Designing a nanobody against a YgiT-type zinc finger protein

A glutamate stands out on one strand of this site, part of an acidic stretch that runs into a pair of tyrosines. The target is a YgiT-type zinc finger domain-containing protein from unclassified Candidatus Altiarchaeales, and the sequence used may be just one domain of it. The binder is a nanobody (VHH) of 121 residues, numbered sequentially along its chain rather than by an antibody scheme. All structures here are models, so every effect on binding is a prediction, not a measurement.

Target sequence: MKKCAICGWKVKHKKVDIPALLKNKLLMIREVPADVCCECEEIYYTLEVARKLEAIEDKFMQGTIKPAPLKNAYELPLPA

Starting binder: QVQLVESGGRLVQTGGSLRLSCAASGDTSRLYRMGWFRQAPGKEREFVAAIELILGRTYYADSVAGRFTISRDNAKNTVALQMNSLKPEDTAIYYCAARLRYMTPDEEYYWGQGTQVTVSS

Predicted structure:
């Protein structure tokens, strides 16, 4: 696509990393081809890519794929 | 189906502050991004601010950066727009907008009905 569907500004085709929060599990899907608006940074997918992303989520929740551990991610409880 | 309800628009003086709120209801399980657009009379709708609901990244139009802050409220699927240092040029109908995960360009955004903000001299 040439222009953002919402704000009308130029879009760039690039690969993005997409977080999803699925029943309190954080999944990062990397290297996803997308069009990204230069102004509002809205992300657009082709129908083919959108369907692949939905299928990946379903397989992850069903336990039929095992993603690699997420690198450089940390948790810290609030100190007493 | 997602329904959006804005609140908080009113008349304020130049230099004043105002807080808008938007609550999403319905099938919100796939909400990915919420934000604000505005439209002044005789002008096209323009982007104001947005927040990603998973990692909390925020985005602002240049015209409002440093004056407006978008945040997630304590209430589920509610976002707020804190508008400070208001100018007459900020006068517009402010629309809440929402996107679901993995949307294509042919899919529509969900929009609220709008709330009027008027900034007097």
């Amino acid at each position: 696509m040439k222009k953002c569907a919402i704000c009308g500004w130029k879009v760039k085709h690039k690969k993005v990393d997409i977080p999803a929060l699925l029943k309190n599990k954080l999944l990062m899907i990397r290297e996803v081809p997308a069009d990204v608006c230069c102004e509002c940074e809205e992300i657009y997918y082709t129908l083919e890519v959108a369907r692949k992303l939905e299928a990946i989520e379903d397989k992850f929740m069903q336990g039929t794929i095992k993603p690699a551990p997420l690198k450089n991610a940390y948790e810290l409880p609030l100190p007493a | 189906q997602v329904q959006l309800v804005e609140s908080g628009g009113r008349l304020v003086q130049t230099g004043g502050s105002l807080r808008l709120s938007c609550a999403a209801s319905g099938d919100t399980s796939r909400l990915y991004r919420m934000g604000w657009f505005r439209q002044a009379p005789g002008k096209e709708r323009e982007f104001v601010a947005a927040i990603e609901l998973i990692l909390g990244r925020t985005y602002y139009a240049d015209s409002v950066a440093g004056r407006f802050t978008i945040s997630r409220d304590n209430a589920k699927n509610t976002v707020a727009l804190q508008m400070n240092s208001l100018k007459p040029e900020d006068t517009a109908i402010y629309y809440c907008a929402a996107r679901l995960r993995y949307m294509t360009p042919d899919e529509e955004y969900y929009w609220g009905q709008g709330t009027q903000v008027t900034v007097s001299s």

That glutamate is the target's Glu42, which meets the binder's Arg33 from CDR1 and Arg99 and Tyr109 from CDR3. Another part of CDR3 lies against a target helix bearing Leu47, Ala50, Leu53, Glu54 and Glu57. CDR2 covers the target strand from Pro19 to Leu21, while framework aromatics rest on the target's Ile6 and Cys40. Each variant makes one change in the binder and is compared with the parent, meaning the best design so far.

Tyr102Val, in CDR3, is far inferior by the score. The parent's tyrosine lies against Ala50, Leu53 and Glu57 of the target helix and hydrogen bonds to Glu57. With valine, the model finds no reliable binding arrangement. A short, branched side chain probably cannot span this surface, and it has no polar tip to offer the glutamate.

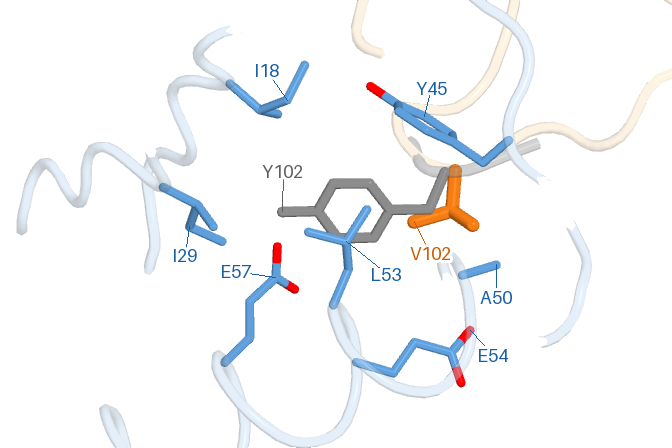
Tyr102Val near target Ala50, Leu53 and Glu57, with the old side chain gray, the new one orange and the target's residues blue. Only one of the repeated predictions is pictured each time, with dashes for its possible hydrogen bonds; the description keeps to bonds found in a majority of the models.

Glu108Gly, also in CDR3, leaves the score about level. Neither residue keeps a consistent contact with the target, and although the binder's Trp111 loses its contact with target Ile6, there is no evident cost. The parent is kept.

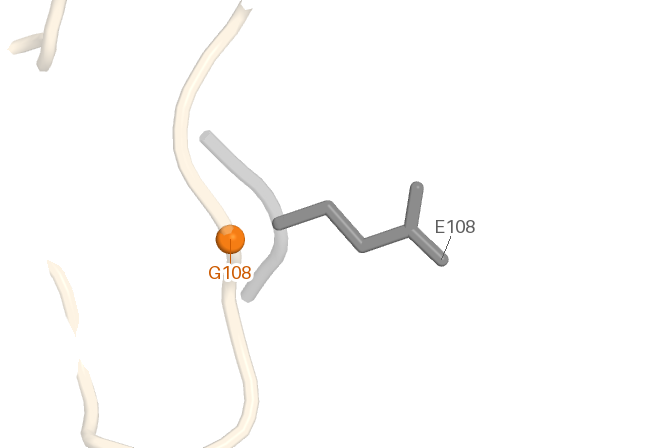
Glu108Gly, with no target residue near enough to be drawn.

Tyr102Arg is predicted to bind more weakly. Arginine might seem a natural partner for the target's Glu57, but no dependable placement of the binder emerges. A flexible, charged chain is presumably a poor substitute for a flat ring over the target's nonpolar Ala50 and Leu53.

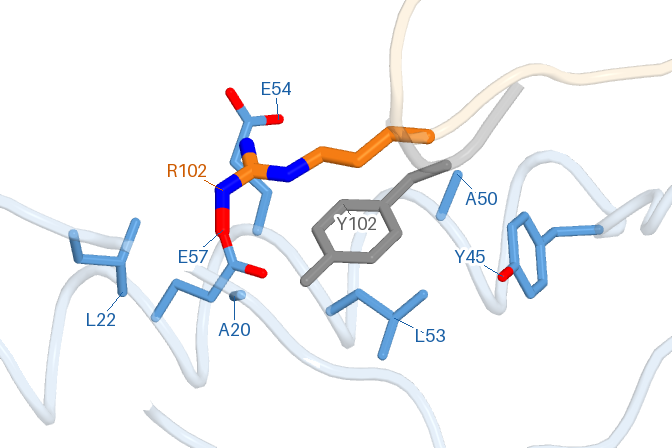
Tyr102Arg beside target Ala50, Leu53, Glu54 and Glu57.

With Met103Ala in CDR3, predicted binding is essentially unchanged. This position hydrogen bonds to the target's Tyr45 backbone to backbone, which alanine does just as methionine did, so the long side chain seems dispensable. The binder's Arg30 gains a salt bridge to target Glu57, but the variant does not displace the parent.

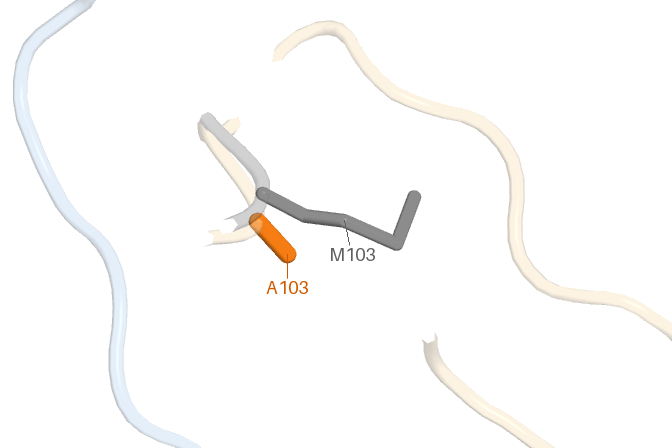
Met103Ala, with no target residue within drawing range.

Thr104Asp, one step along the loop, is predicted to bind much more weakly. Threonine rests against the target's Leu47, whereas the aspartate variant cannot be placed with confidence. A likely reason is that a carboxylate sheds water at great cost beside a leucine, and the target's acidic surface may repel it too.

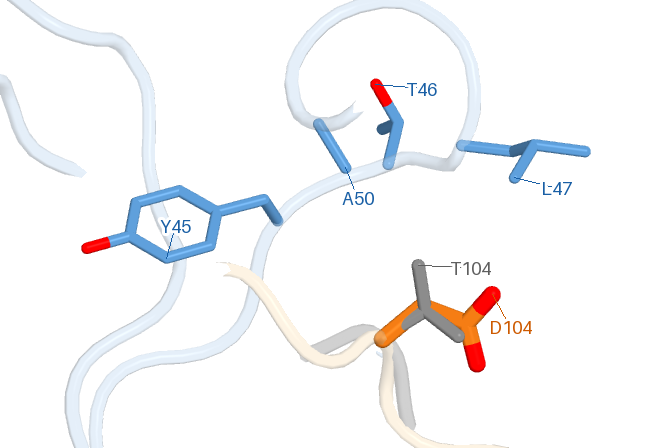
Thr104Asp with target Tyr45, Thr46, Leu47 and Ala50.

Arg101Tyr is inferior by the score. In the parent, this CDR3 arginine forms a salt bridge with the target's Glu57. Tyrosine has no charge to pair with it, and the modelled complex becomes uncertain. The lost charge is a plausible cause, though the ring's shape could also contribute.

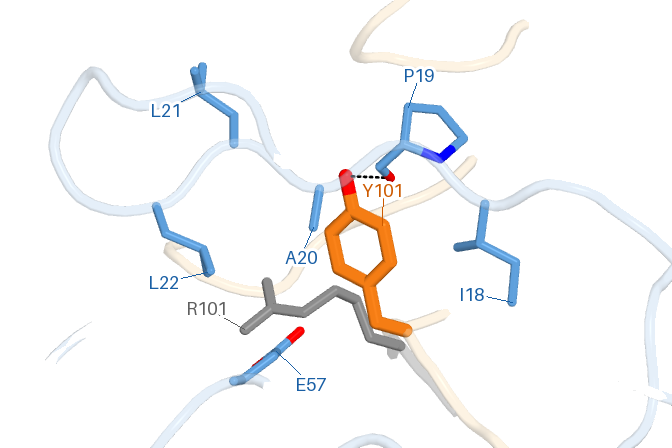
Arg101Tyr with target Glu57 and the strand from Ile18 to Leu22.

Arg99Met, in CDR3, gives weaker predicted binding. The arginine lies against target Glu42 and Tyr44 and forms a salt bridge with Glu42. Methionine still touches Glu42 but loses the salt bridge and Tyr44, while the binder's Thr104 slips off target Leu47. A long side chain without the charge apparently does only part of the job.

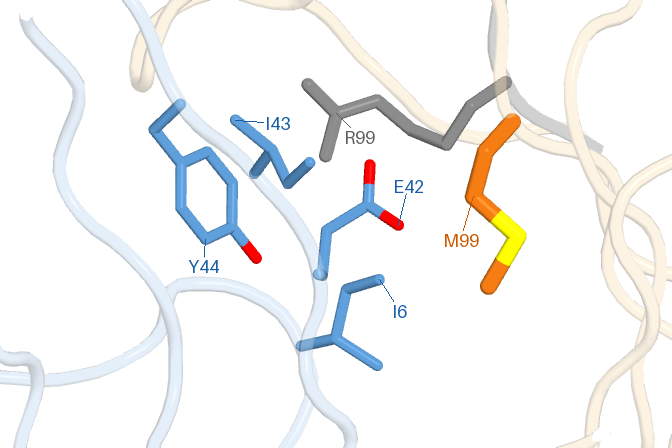
Arg99Met among target Ile6, Glu42, Ile43 and Tyr44.

Arg33Asn, in CDR1, proves far inferior by the score. The arginine lies along the target's Glu42, pairs with its charge and hydrogen bonds to the backbone of Cys40 and Glu41. Asparagine yields no trustworthy model of the complex. It can donate hydrogen bonds, but is probably too short to reach these partners, and it is neutral.

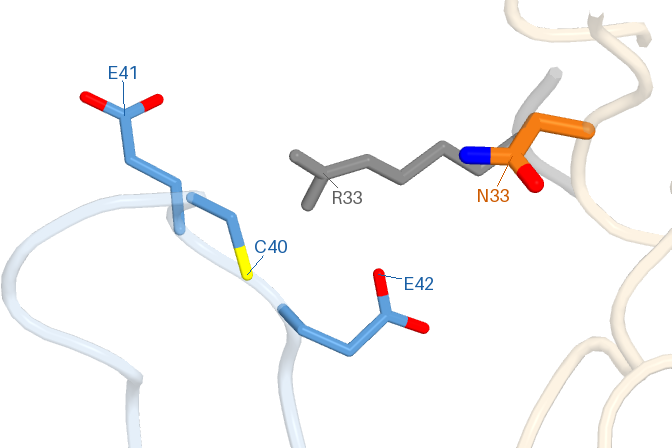
Arg33Asn facing target Cys40, Glu41 and Glu42.

For Ile54Tyr, in CDR2, the prediction is weaker binding. Isoleucine fits against the target's Pro19, Ala20 and Leu21, a nonpolar stretch of strand. With tyrosine the binder has no well-defined position, which suggests that a longer, rigid ring with a polar tip suits this patch less well than a compact aliphatic group.

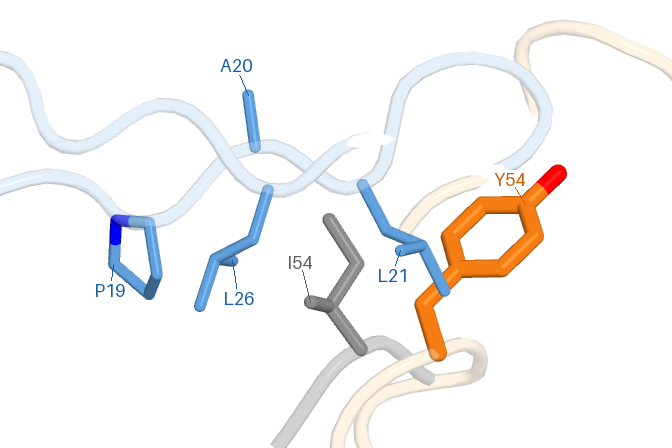
Ile54Tyr against target Pro19, Ala20, Leu21 and Leu26.

Tyr109Arg, in CDR3, scores about the same as the parent. Both side chains touch target Ile6 and Glu42, and the hydrogen bond to Glu42 becomes a salt bridge. Meanwhile the binder's Arg99 loses target Tyr44, and its Thr104 loses target Leu47. Gains and losses may cancel, and the tyrosine stays.

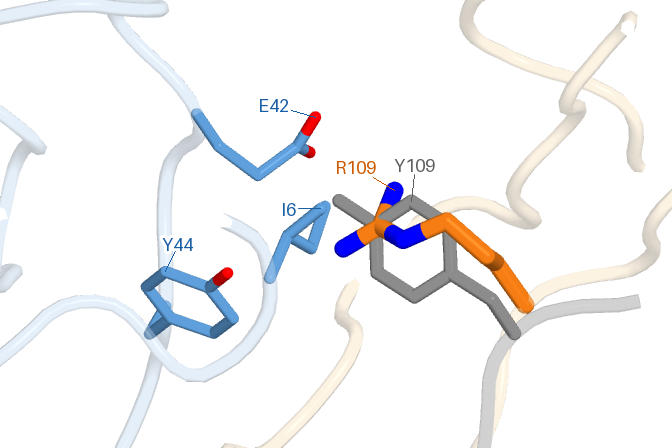
Tyr109Arg with target Ile6, Glu42 and Tyr44.

Tyr102Asn is inferior by the score. Asparagine keeps the hydrogen bond to target Glu57 and the contact with Leu53, but no longer lies against Ala50 or Glu57. The neighbouring backbone bond from binder Met103 to target Tyr45 also disappears. Taken with valine and arginine, this suggests that the position needs the broad ring, since a hydrogen bond alone does not replace it.

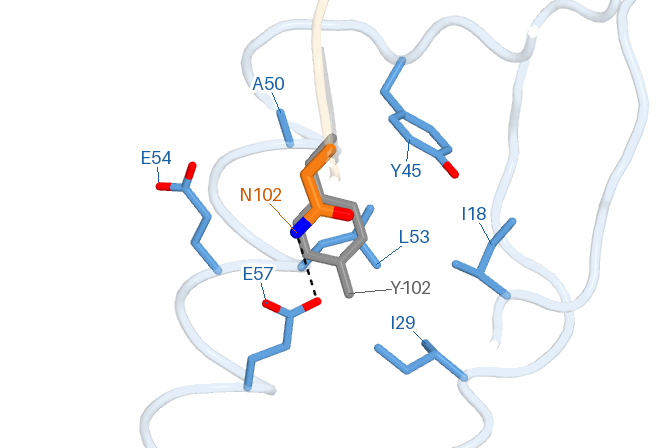
Tyr102Asn near target Tyr45, Ala50, Leu53 and Glu57.

Leu100Gln, in CDR3, is predicted to bind more tightly. Neither side chain has a persistent target contact, but the binder's Tyr102 now also lies against Glu54 of the target helix. The effect is presumably indirect: a polar residue may suit this spot and let the loop settle differently. This variant becomes the parent.

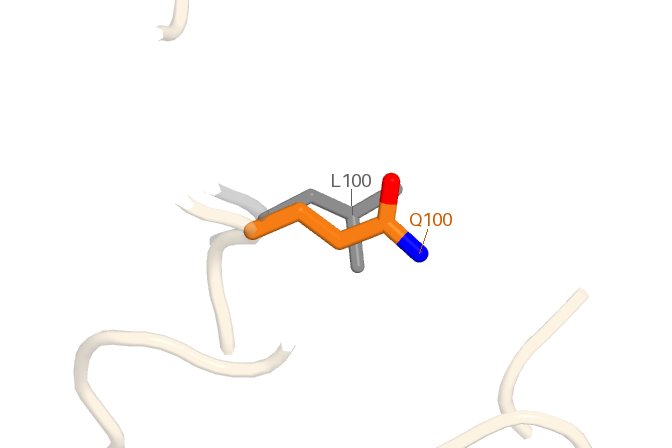
Leu100Gln, with no target residue close enough to appear.

Met103Arg makes no appreciable difference to the score. The backbone hydrogen bond to target Tyr45 persists, and arginine adds no salt bridge despite the acidic helix nearby. As with alanine, the main chain seems to do the work, and the change is not kept.

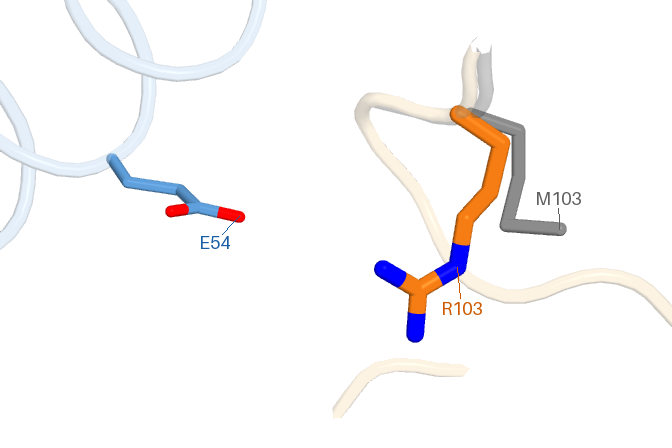
Met103Arg with target Glu54.

With Thr104Ser, binding is predicted to be weaker. Serine keeps the hydroxyl but lacks threonine's methyl group. It loses the target's Leu47 and only grazes Tyr44 and Tyr45, while the binder's Ile54 loses target Leu21. Both serine and aspartate lack that methyl, which points to a need for a small nonpolar surface here.

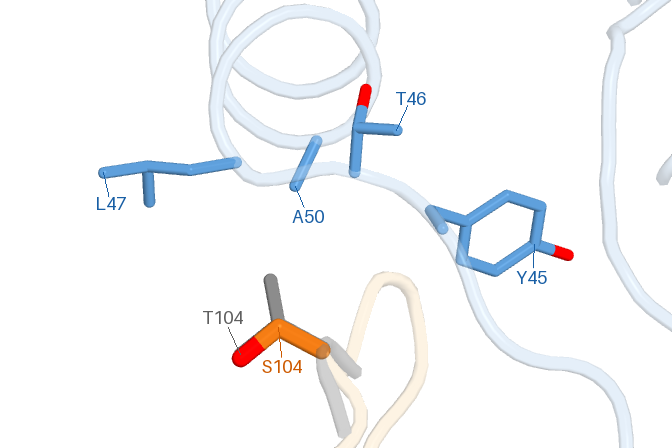
Thr104Ser beside target Tyr45, Thr46, Leu47 and Ala50.

Leu55Met, in CDR2, is on a par with the parent by the score. Methionine rests on the target's Pro19 just as leucine does. Either nonpolar chain seems adequate for this contact, and leucine is retained.

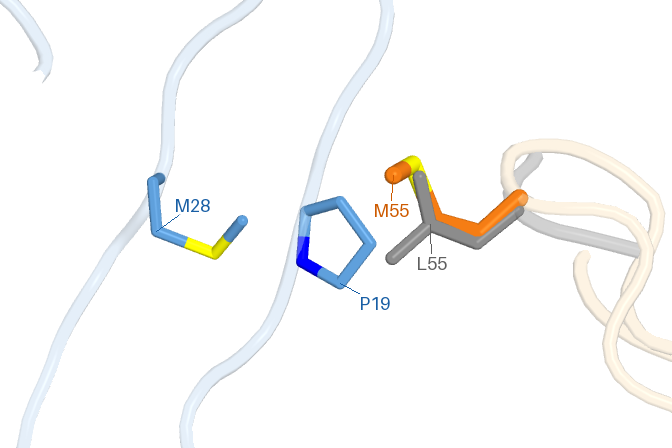
Leu55Met with target Pro19 and Met28.

Tyr59Ile, also in CDR2, is superior by the score. Isoleucine keeps the contact that tyrosine made with the target's Glu41, and the binder's Arg57 gains a salt bridge to that same glutamate. Removing the ring may give the arginine room to approach. The change is carried forward, so the parent now has Gln100 and Ile59.

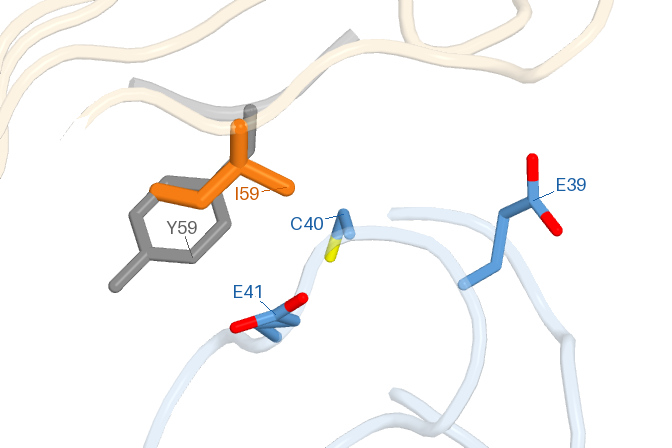
Tyr59Ile beside target Glu39, Cys40 and Glu41.

Arg33Thr is predicted to bind far more weakly than this parent. Threonine holds no lasting contact with the target, so the salt bridge to Glu42 and the bonds to the backbone of Cys40 and Glu41 are all gone. Insufficient reach and the missing charge again offer a likely explanation.

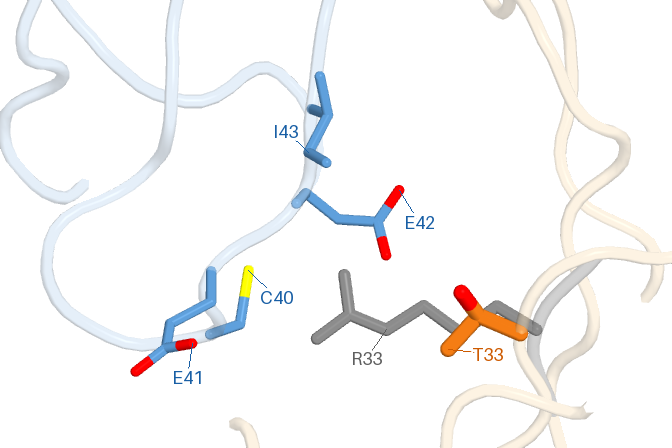
Arg33Thr opposite the target stretch from Cys40 to Ile43.

Arg33Asn, now made in the current parent, is far inferior by the score. This time the complex can be modelled, and asparagine merely brushes target Glu42, replacing none of arginine's bonds. The binder's Tyr102 also shifts, gaining target Tyr45 and losing Glu54. The changes at positions 59 and 100 evidently do not make Arg33 dispensable.

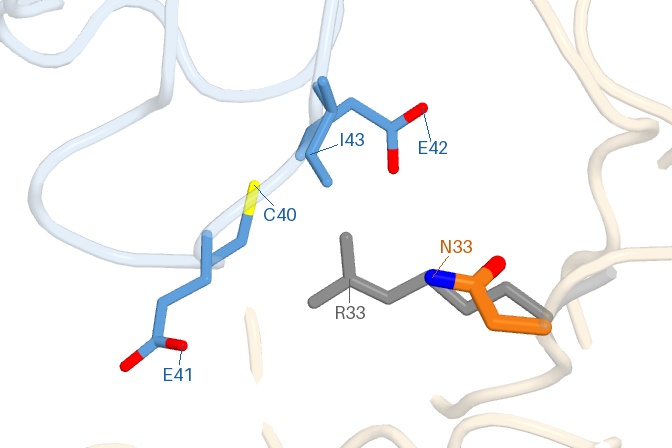
Arg33Asn in the current parent, with target Cys40, Glu41, Glu42 and Ile43.

Met103Gly is predicted to bind more tightly. Glycine preserves the backbone hydrogen bond to target Tyr45, and the binder's Tyr32, in CDR1, now lies against target Glu42 and hydrogen bonds to the backbone of Ile43. Alanine and arginine, tested in earlier parents, were neutral, so simply removing methionine is unlikely to be the reason. Glycine's greater backbone freedom may instead let the loops seat better. This change is kept.

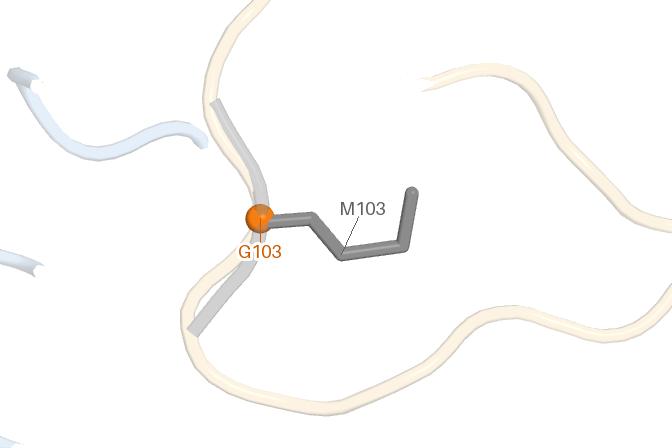
Met103Gly, with no target residue near enough to be shown.

The best design overall therefore combines Tyr59Ile, Leu100Gln and Met103Gly. It is far superior to the starting binder by the score, and its interface is modelled with confidence.

Final binder: QVQLVESGGRLVQTGGSLRLSCAASGDTSRLYRMGWFRQAPGKEREFVAAIELILGRTIYADSVAGRFTISRDNAKNTVALQMNSLKPEDTAIYYCAARQRYGTPDEEYYWGQGTQVTVSS

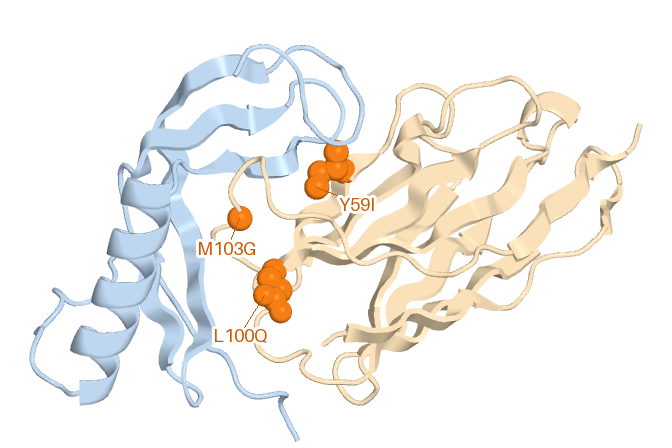
The whole final complex, with the target pale blue, the binder pale orange and the side chains that differ from the start as orange spheres.

The predictions favor a binder that meets this target's glutamates with long, positively charged side chains. Arg33 matters especially, engaging both the target's Glu42 and the backbone just before it. Arg99 also pairs with Glu42, and Arg101 with the target's Glu57. In the final model the binder's Arg57 reaches target Glu41 and its Arg30 reaches target Glu54 and Glu57, though neither arginine was itself varied.

Between the charges, the models favor closely fitted surfaces: the ring of binder Tyr102 across the target helix, Thr104 with its methyl beside target Leu47, and a compact aliphatic Ile54 on the target's Pro19 to Leu21. Position 103 contributes through its backbone bond to target Tyr45 and does best as glycine. Glutamine at 100 and isoleucine at 59 appear to help through other residues, while positions 55, 108 and 109 tolerate the substitutions tried.

The changes to avoid, by these predictions, are neutral replacements for the binder's arginines at 33, 99 and 101, loss of the ring at 102, an acidic or smaller residue at 104, and a bulky aromatic at 54. Positive charge is not favored everywhere, even on so acidic a site: arginine brings no predicted gain at 103 or 109 and is inferior to tyrosine at 102.